# Designing a minibinder against a Caenorhabditis DUF38 domain-containing protein

A binder for this site must satisfy several kinds of chemistry at once. The target, a DUF38 domain-containing protein from Caenorhabditis, presents a strand with backbone groups available for hydrogen bonding, a cluster of aromatic side chains, and a loop carrying both charges. Burying the nonpolar surface can pay, but any polar group stripped of water needs a new partner.

Target sequence: MLITILSSKINSSLIFQEPLDYNLEIDKTLLGIESAVRNQSDSEFSEFFSETFDASDWYRKFMGKLTQEQAETYSLSRFGDVKDGRSVQFTESIRMNETFTRRTPFDAVFIEVENERRVVIDSLTVHDGRYADEEDGGR

Starting binder, 65 residues: MEKFIKKKLNLKDLPAKNAEDLRAKLKERGVSEENQDMIIEFVEDHELDFRNPGEAEFEYLRKVQ

Modelled complex:
């Protein structure tokens, strides 16, 4: 009886306080973006970005120009684990035509959506290879 | 019989002065005009520096002569 009552209160508090698995939540967000692009849906796409990221502009420039055939090949693959709890690299792959595939590594920062236990993209930039040059020669 | 070979190209290995220069470098590598247009548009739309454009990998077919 006492353990059951205490467990009920503790379970409610623990459920609301359980930490997110960031790798899992990032992968869910990447899958959601893939689905939105494959569905050619600006509104679905925008749900995966923070309010300060201009997702409509990004979609118009990069996703809205894709043909249906190109959009159906759109895929995202995370490279490695989340860095510093929020940063990750992922590769965007698109079959542009029968003779041409583009693969773009991005650096992304994710943030939690308050009270929703999910993450969205807050910043997104094409990966810069300068660090690889430093490793090869120390500059 | 015409034959093709698959080639890979990372954009960071093609620093260029501008779009015209990048197009010339792509042409030398057997990139079709259509694919040249797509690569140039990618650089311009992402507002990348042609002289240091970051990493994007292109996989394309080149005709063997």
């Amino acid at each position: 009886m006492l353990i059951t009552i205490l467990s009920s209160k503790i379970n409610s508090s623990l459920i609301f306080q359980e930490p997110l698995d960031y790798n899992l939540e990032i992968d869910k967000t990447l899958l959601g973006i893939e689905s939105a692009v494959r569905n050619q849906s600006d509104s679905e796409f925008s749900e995966f970005f923070s309010e300060t990221f201009d997702a409509s502009d990004w979609y118009r420039k990069f996703m809205g120009k894709l043909t249906q055939e190109q959009a159906e090949t759109y895929s995202l693959s995370r490279f490695g684990d989340v860095k510093d709890g929020r940063s990750v690299q992922f590769t965007e792959s698109i079959r542009m035509n029968e003779t041409f595939t583009r693969r773009t590594p991005f650096d992304a920062v994710f943030i939690e959506v308050e009270n929703e236990r999910r993450v969205v993209i807050d910043s997104l930039t094409v990966h810069d290879g300068r660090y690889a040059d430093e490793e090869d020669g120390g500059r | 019989m015409e034959k093709f070979i698959k080639k890979k190209l990372n954009l960071k290995d093609l620093p260029a002065k501008n779009a015209e220069d990048l197009r010339a470098k792509l042409k030398e590598r057997g990139v079709s005009e259509e694919n040249q247009d797509m690569i140039i548009e990618f650089v311009e739309d992402h507002e990348l520096d042609f002289r240091n454009p970051g990493e994007a990998e292109f996989e394309y077919l080149r005709k063997v002569q």

All structures and binding outcomes here are computer predictions, not measurements.

In the starting model, binder E57, E59 and L61 pair their backbones with target R103, T101 and T99. The binder's second helix lies alongside, reaching from target F100 to the aromatic cluster. Each mutant is made from the best design so far, called the incumbent, and is compared with it.

## 1. E47->K/E55->S

Binder E47 only grazes target K61. Binder E55 rests on target P105 and G129 and shares a backbone hydrogen bond with H127. Once these replacements are introduced, the predicted interaction strengthens, and the mutant becomes the incumbent.

S55 keeps the backbone bond, packs on target P105 and H127, and adds a hydrogen bond to the H127 backbone. A short polar side chain may suit this spot. K47 puts like charge near target K61, which offers no obvious benefit, but the two effects are not separated.

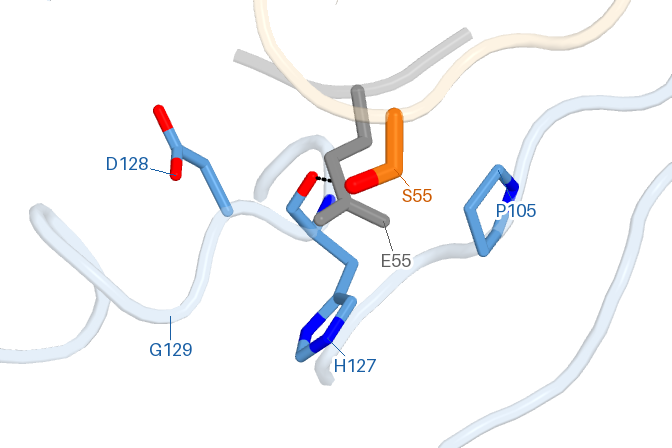
Binder E55->S beside target P105, H127, D128 and G129, with the old side chain gray, the new one orange and target residues blue. The close-ups each come from a single predicted structure, whose polar contacts are dashed; some don't hold up in repeat predictions, and the text doesn't count them.

## 2. E28->A/S32->R

Neither binder E28, in the first helix, nor S32, in the following loop, makes steady contact with the target. Scored against the target, this mutant shows a large loss in predicted affinity.

The model finds no reliable way to place the binder. Lost contacts cannot explain this, although a disturbance of the binder's own fold might.

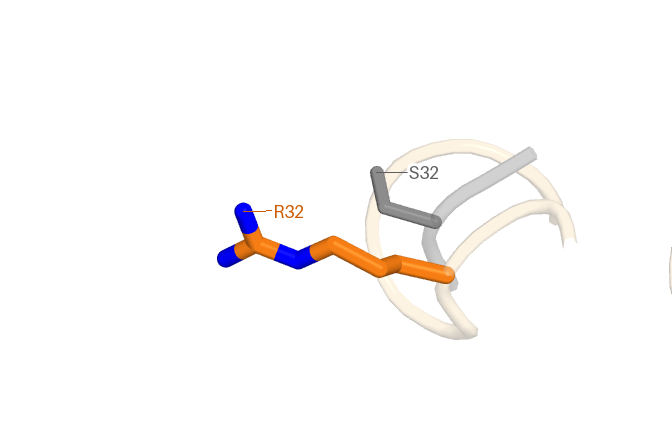
Binder S32->R laid onto the incumbent's pose, with no target residue close enough to draw.

## 3. M38->V/H46->M/E59->W

Binder M38 packs on target M96 and F100, and H46 nestles among target W58, F62, F106 and V126. Binder E59 forms a salt bridge with target R103. The replacements yield a binder predicted to grip far less firmly than the incumbent.

V38 no longer reaches target M96, and W59 lies against R103 without offering a countercharge. M46 retains the histidine's neighbors, while binder S55 loses its packing. Shorter reach and the missing salt bridge are both plausible costs.

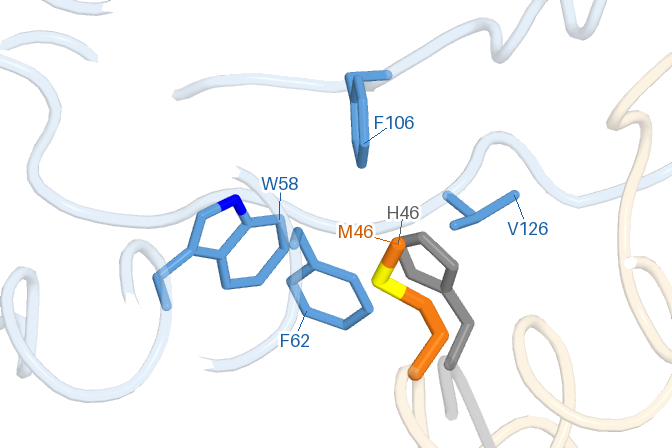
Binder H46->M among target W58, F62, F106 and V126.

## 4. G54->Q/E59->D/Y60->V

Binder G54 skims the target from V126 to D128, E59 pairs with target R103, and Y60 packs on target F100. With these replacements, the modelled interaction weakens sharply.

D59 preserves the salt bridge, but V60 loses target F100. Q54 presses on target D128, and neighboring binder S55 loses its bonds to H127. A side chain in place of glycine may distort this loop.

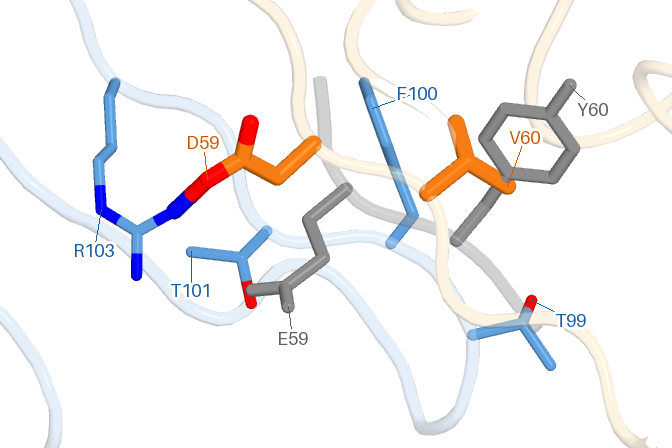
Binder E59->D and Y60->V beside target T99, F100, T101 and R103.

## 5. I39->F/E57->L/E59->L

Binder I39 packs on target F100, while E57 and E59 pair with the target strand and flank its R103. For this mutant, the calculation gives a large loss in affinity.

No dependable pose emerges. Leucines cannot balance the arginine's charge, and phenylalanine may crowd target F100, but these remain conjectures without a structure to inspect.

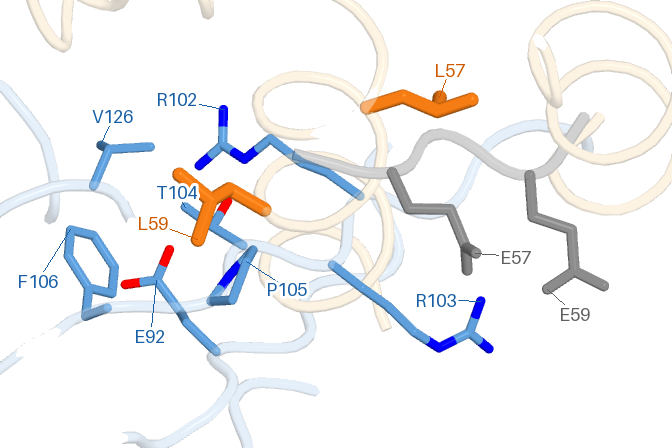
Binder E57->L and E59->L laid onto the incumbent's pose, near target R102, R103, T104 and P105.

## 6. N10->L/N52->H/K63->P

Binder N10 and K63 have no steady target partners, and N52 only brushes target D128, R130, Y131 and R139. The resulting binder is predicted to grip more firmly and becomes the incumbent, keeping K47 and S55.

H52 packs on target R130 and forms a backbone hydrogen bond with it. Binder K12 gains a salt bridge to target D128, K47 a backbone bond to A132, and L48 packing on G129, although S55 gives up its extra bond to the H127 backbone. Fuller engagement of this target loop probably explains the gain. L10 and P63 remain off the interface, yet could contribute by shaping the binder.

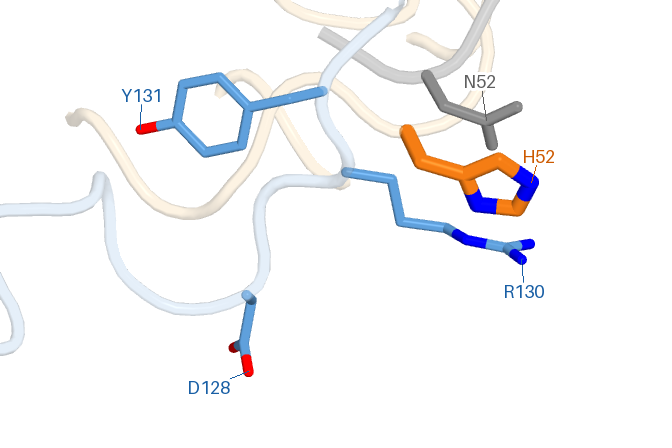
Binder N52->H beside target D128, R130 and Y131.

## 7. H46->N/L48->E/S55->Y

Binder H46 occupies the aromatic cluster, L48 packs on target V126, G129 and Y131, and S55 hydrogen-bonds to target H127 and D128. Once all three are replaced, the predicted interaction weakens greatly.

The binder shifts, N46 and E48 lose steady contact, and Y55 packs on target P105 and H127 without the serine's bonds. The links to target D128 and A132 also disappear. Asparagine and glutamate are probably poor covers for this largely nonpolar surface.

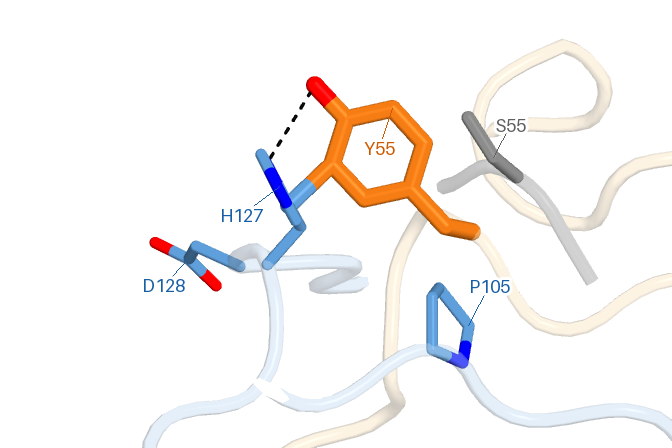
Binder S55->Y beside target P105, H127 and D128.

## 8. M38->L/D45->R/L61->I

Binder M38 covers target M96 and F100, and binder L61 lies on target T99. Binder D45 touches target K61 and F62 and forms a salt bridge with K65. Scored against the target, the mutant shows essentially no change in predicted affinity, so the incumbent stays.

L38 keeps the methionine's partners, and I61 keeps the backbone bond to target T99. R45 packs on target F62 and K65 and hydrogen-bonds to the K61 backbone. The salt bridges from binder positions 41 and 45 both vanish, suggesting that they are dispensable or that new packing offsets them.

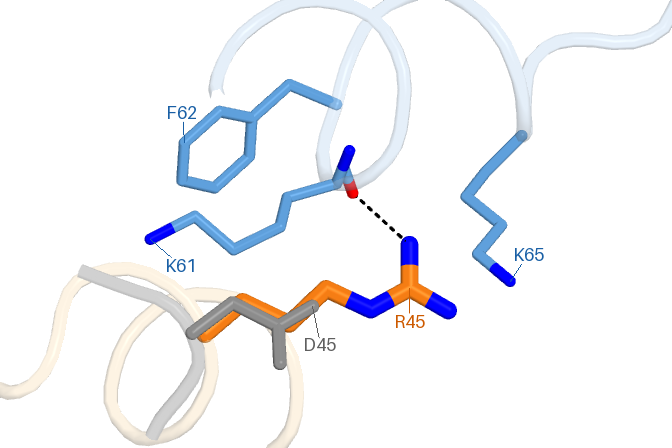
Binder D45->R beside target K61, F62 and K65.

## 9. I39->V/V64->I

Binder I39 touches target F100, whereas V64 has no steady partner. These replacements yield a binder expected to grip about as firmly as the incumbent, which is retained.

V39 still reaches target F100, and I64 stays clear of the interface. Position 39 apparently tolerates a slightly smaller branched side chain.

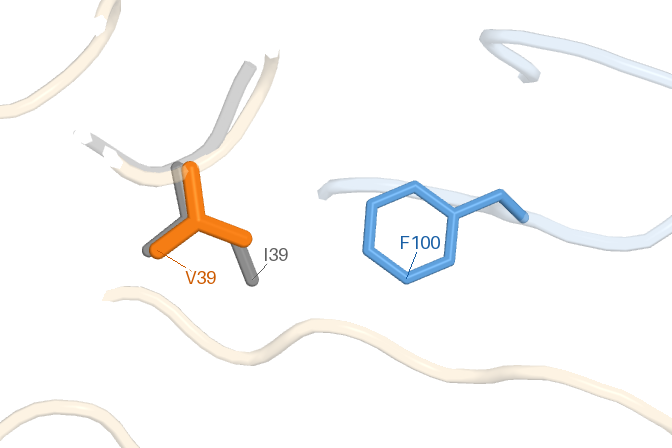
Binder I39->V beside target F100.

## 10. S32->R/R51->A

Binder S32 and R51 sit in loops, neither in steady contact with the target. With both replaced, the computed interaction persists about unaltered, and the incumbent stands.

R32 gains a hydrogen bond to target T99 without net benefit, and A51 makes no contact. Arginine is tolerated here, which casts suspicion on E28->A in mutant 2, although the backgrounds differ.

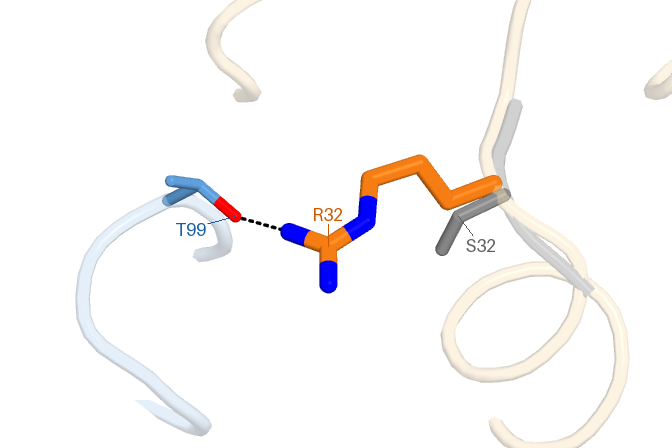
Binder S32->R beside target T99.

## 11. N35->M/H46->F/G54->S

Binder N35 hydrogen-bonds to target N97 and packs on F100. Binder H46 sits in the aromatic cluster, and G54 lies lightly against the target loop. The prediction for this mutant is a large loss in affinity.

M35 forfeits the hydrogen bond, while F46 touches the same residues as histidine. S54 adds no firm contact, and binder K12, K47 and L48 lose target D128, A132 and G129, respectively. Keeping the aromatic contacts seems insufficient when the loop loosens.

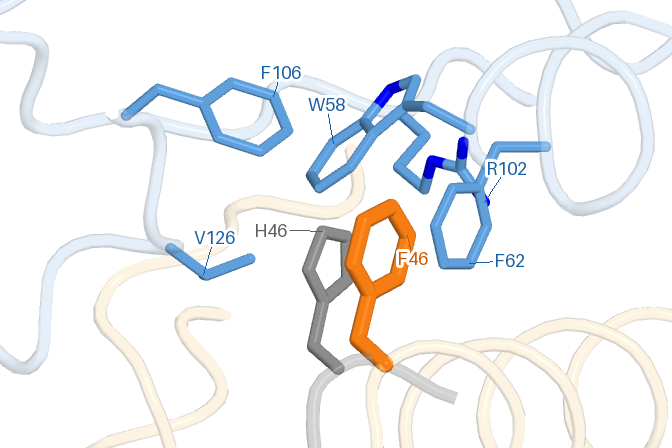
Binder H46->F among target W58, F62, R102, F106 and V126.

## 12. E34->T/M38->D/L48->I

Binder E34 grazes target N97, M38 covers target M96 and F100, and L48 rests on target V126, G129 and Y131. The mutant is predicted to hold the target less firmly than the incumbent does.

T34 makes no steady contact, and I48 keeps the leucine's partners. D38 gains a salt bridge with target R102 but loses M96. Removing water from a carboxylate beside F100 may cost more than the bridge repays.

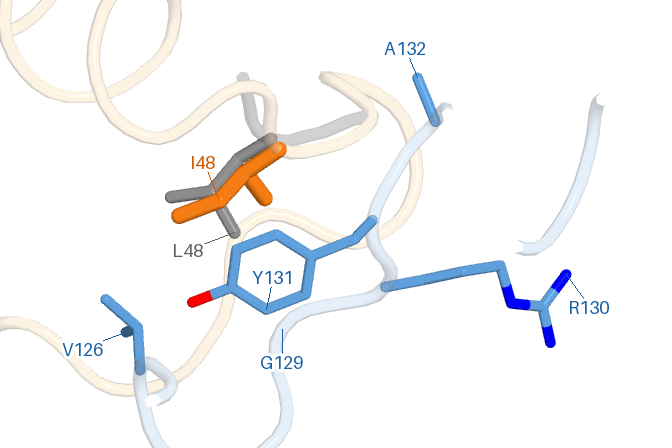
Binder L48->I beside target V126, G129, R130, Y131 and A132.

## 13. F42->M/L48->M

Binder F42 lies across target R102 and T104, and L48 covers target V126, G129 and Y131. Once methionine occupies both positions, the modelled interaction weakens greatly.

M42 loses target R102, and M48 trades V126 for R130. A flexible chain may be a poor substitute for a flat ring against arginine, or for leucine's compact branch. Hydrophobicity alone does not appear to suffice.

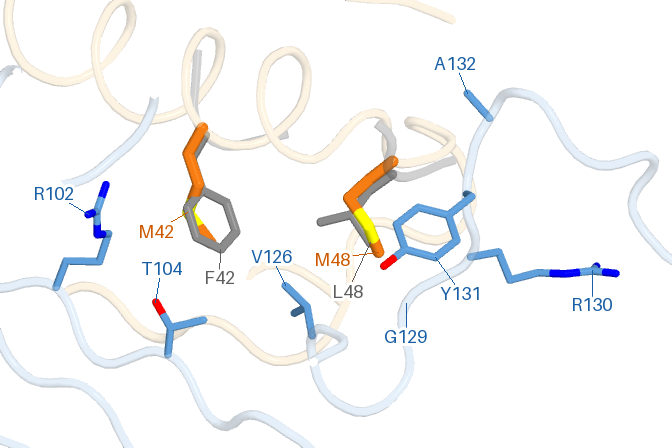
Binder F42->M and L48->M near target R102, T104, V126, G129, R130 and Y131.

## 14. D45->V/K47->W/Y60->M

Binder D45 engages target K61, F62 and K65, K47 shares a backbone bond with target A132, and Y60 touches target F100. Scored against the target, this mutant suffers a large predicted loss in affinity.

V45 retains only target F62, W47 detaches, and M60 still reaches F100. Contacts with target D128 and G129 go too. Since mutant 8 tolerates losing the salt bridges to target K65, which also vanish here, release of the loop is the likelier explanation.

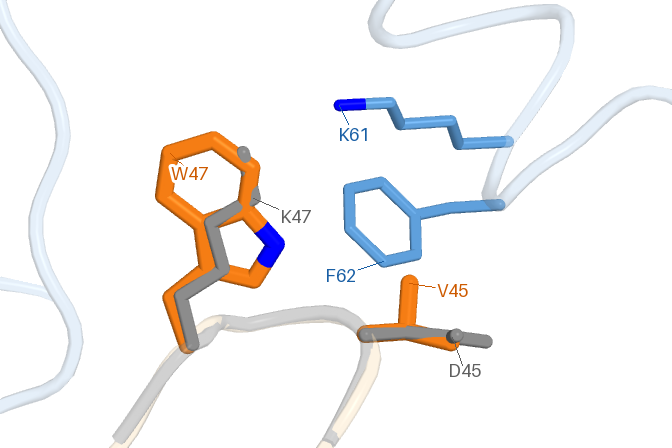
Binder D45->V and K47->W near target K61 and F62, with the old binder laid onto the new pose.

## 15. H52->S/G54->K/L61->Q

Binder H52 holds target R130, G54 skirts the same loop, and L61 packs on target T99. These replacements yield a binder with a far weaker predicted grip.

S52 lets go of target R130, and Q61 keeps only its backbone bond. K54 packs on target V126, H127 and D128, but binder K12, K47 and L48 lose D128, A132 and V126, respectively. The new contacts seem to displace more useful ones.

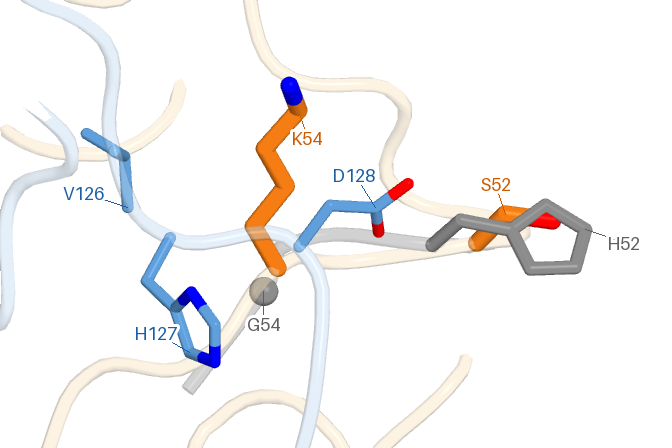
Binder H52->S and G54->K near target V126, H127 and D128, with the old binder laid onto the new pose.

## 16. Y60->I/L61->I

Binder Y60 and L61 lie in the pairing strand, against target F100 and T99. With isoleucine at both, the predicted interaction is essentially unchanged, and the incumbent remains.

I60 still packs on target F100, so an aromatic ring appears unnecessary. I61 loses its side-chain packing but keeps the backbone bond to target T99, as in mutant 8.

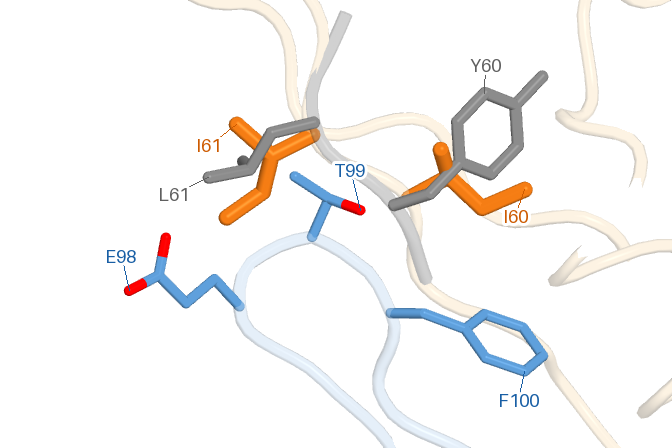
Binder Y60->I and L61->I beside target E98, T99 and F100.

## 17. L48->M/S55->R

Binder L48 packs on target V126, G129 and Y131, while S55 bonds to target H127 and D128. Scored against the target, the mutant shows a loss in predicted affinity.

M48 loses target G129. R55 forms a salt bridge with target D128, but binder K12 loses its own. The arginine may merely take over an existing partner while packing at position 48 deteriorates.

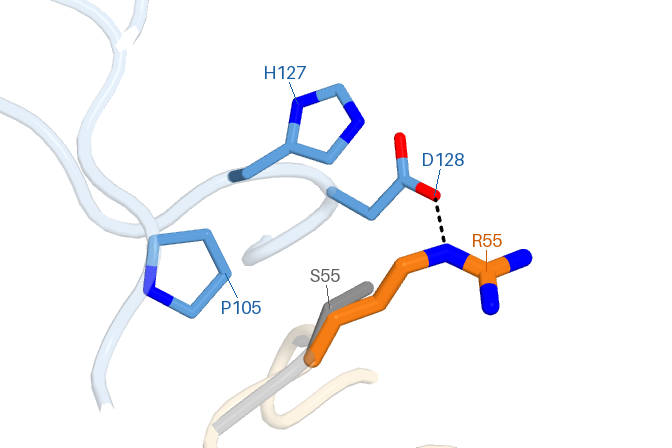
Binder S55->R beside target P105, H127 and D128.

## What the predictions favor

The best design overall is mutant 6, which carries N10->L/E47->K/N52->H/E55->S/K63->P relative to the start. Its predicted binding is far better than the starting binder's, and its interface is modelled with confidence.

Final sequence: MEKFIKKKLLLKDLPAKNAEDLRAKLKERGVSEENQDMIIEFVEDHKLDFRHPGSAEFEYLRPVQ

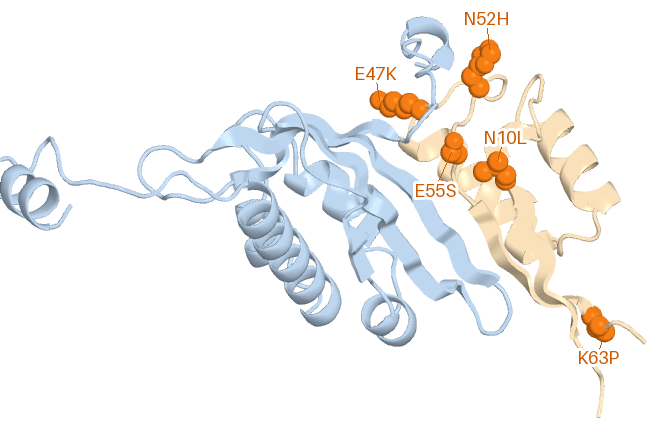
The final complex, with the target pale blue, the binder pale orange and side chains that differ from the start shown as orange spheres.

Because every mutant combines replacements, preferences at single positions are inferences. The predictions favor a binder strand that pairs through positions 57, 59 and 61 with target R103, T101 and T99, with glutamate at 59 to meet R103. Around target F100, they favor nonpolar side chains: methionine or leucine at binder position 38, isoleucine or valine at 39, and tyrosine or isoleucine at 60. Binder F42 and F58 lay their rings against target R102, and N35 supplies a hydrogen bond to target N97.

Histidine at binder position 46 is favored for the cluster of target W58, F62, F106 and V126, with leucine at 48 beside it. The target loop from H127 to A132 is best served by backbone bonds from binder K47, D49, H52 and S55, a salt bridge from K12, glycine at 54 and a small polar side chain at 55. Charge pairing with target K65 appears more negotiable.

The predictions argue against crowding that loop, placing acids on the nonpolar patches, stripping the countercharge from target R103, and adding a contact at the expense of those already in place.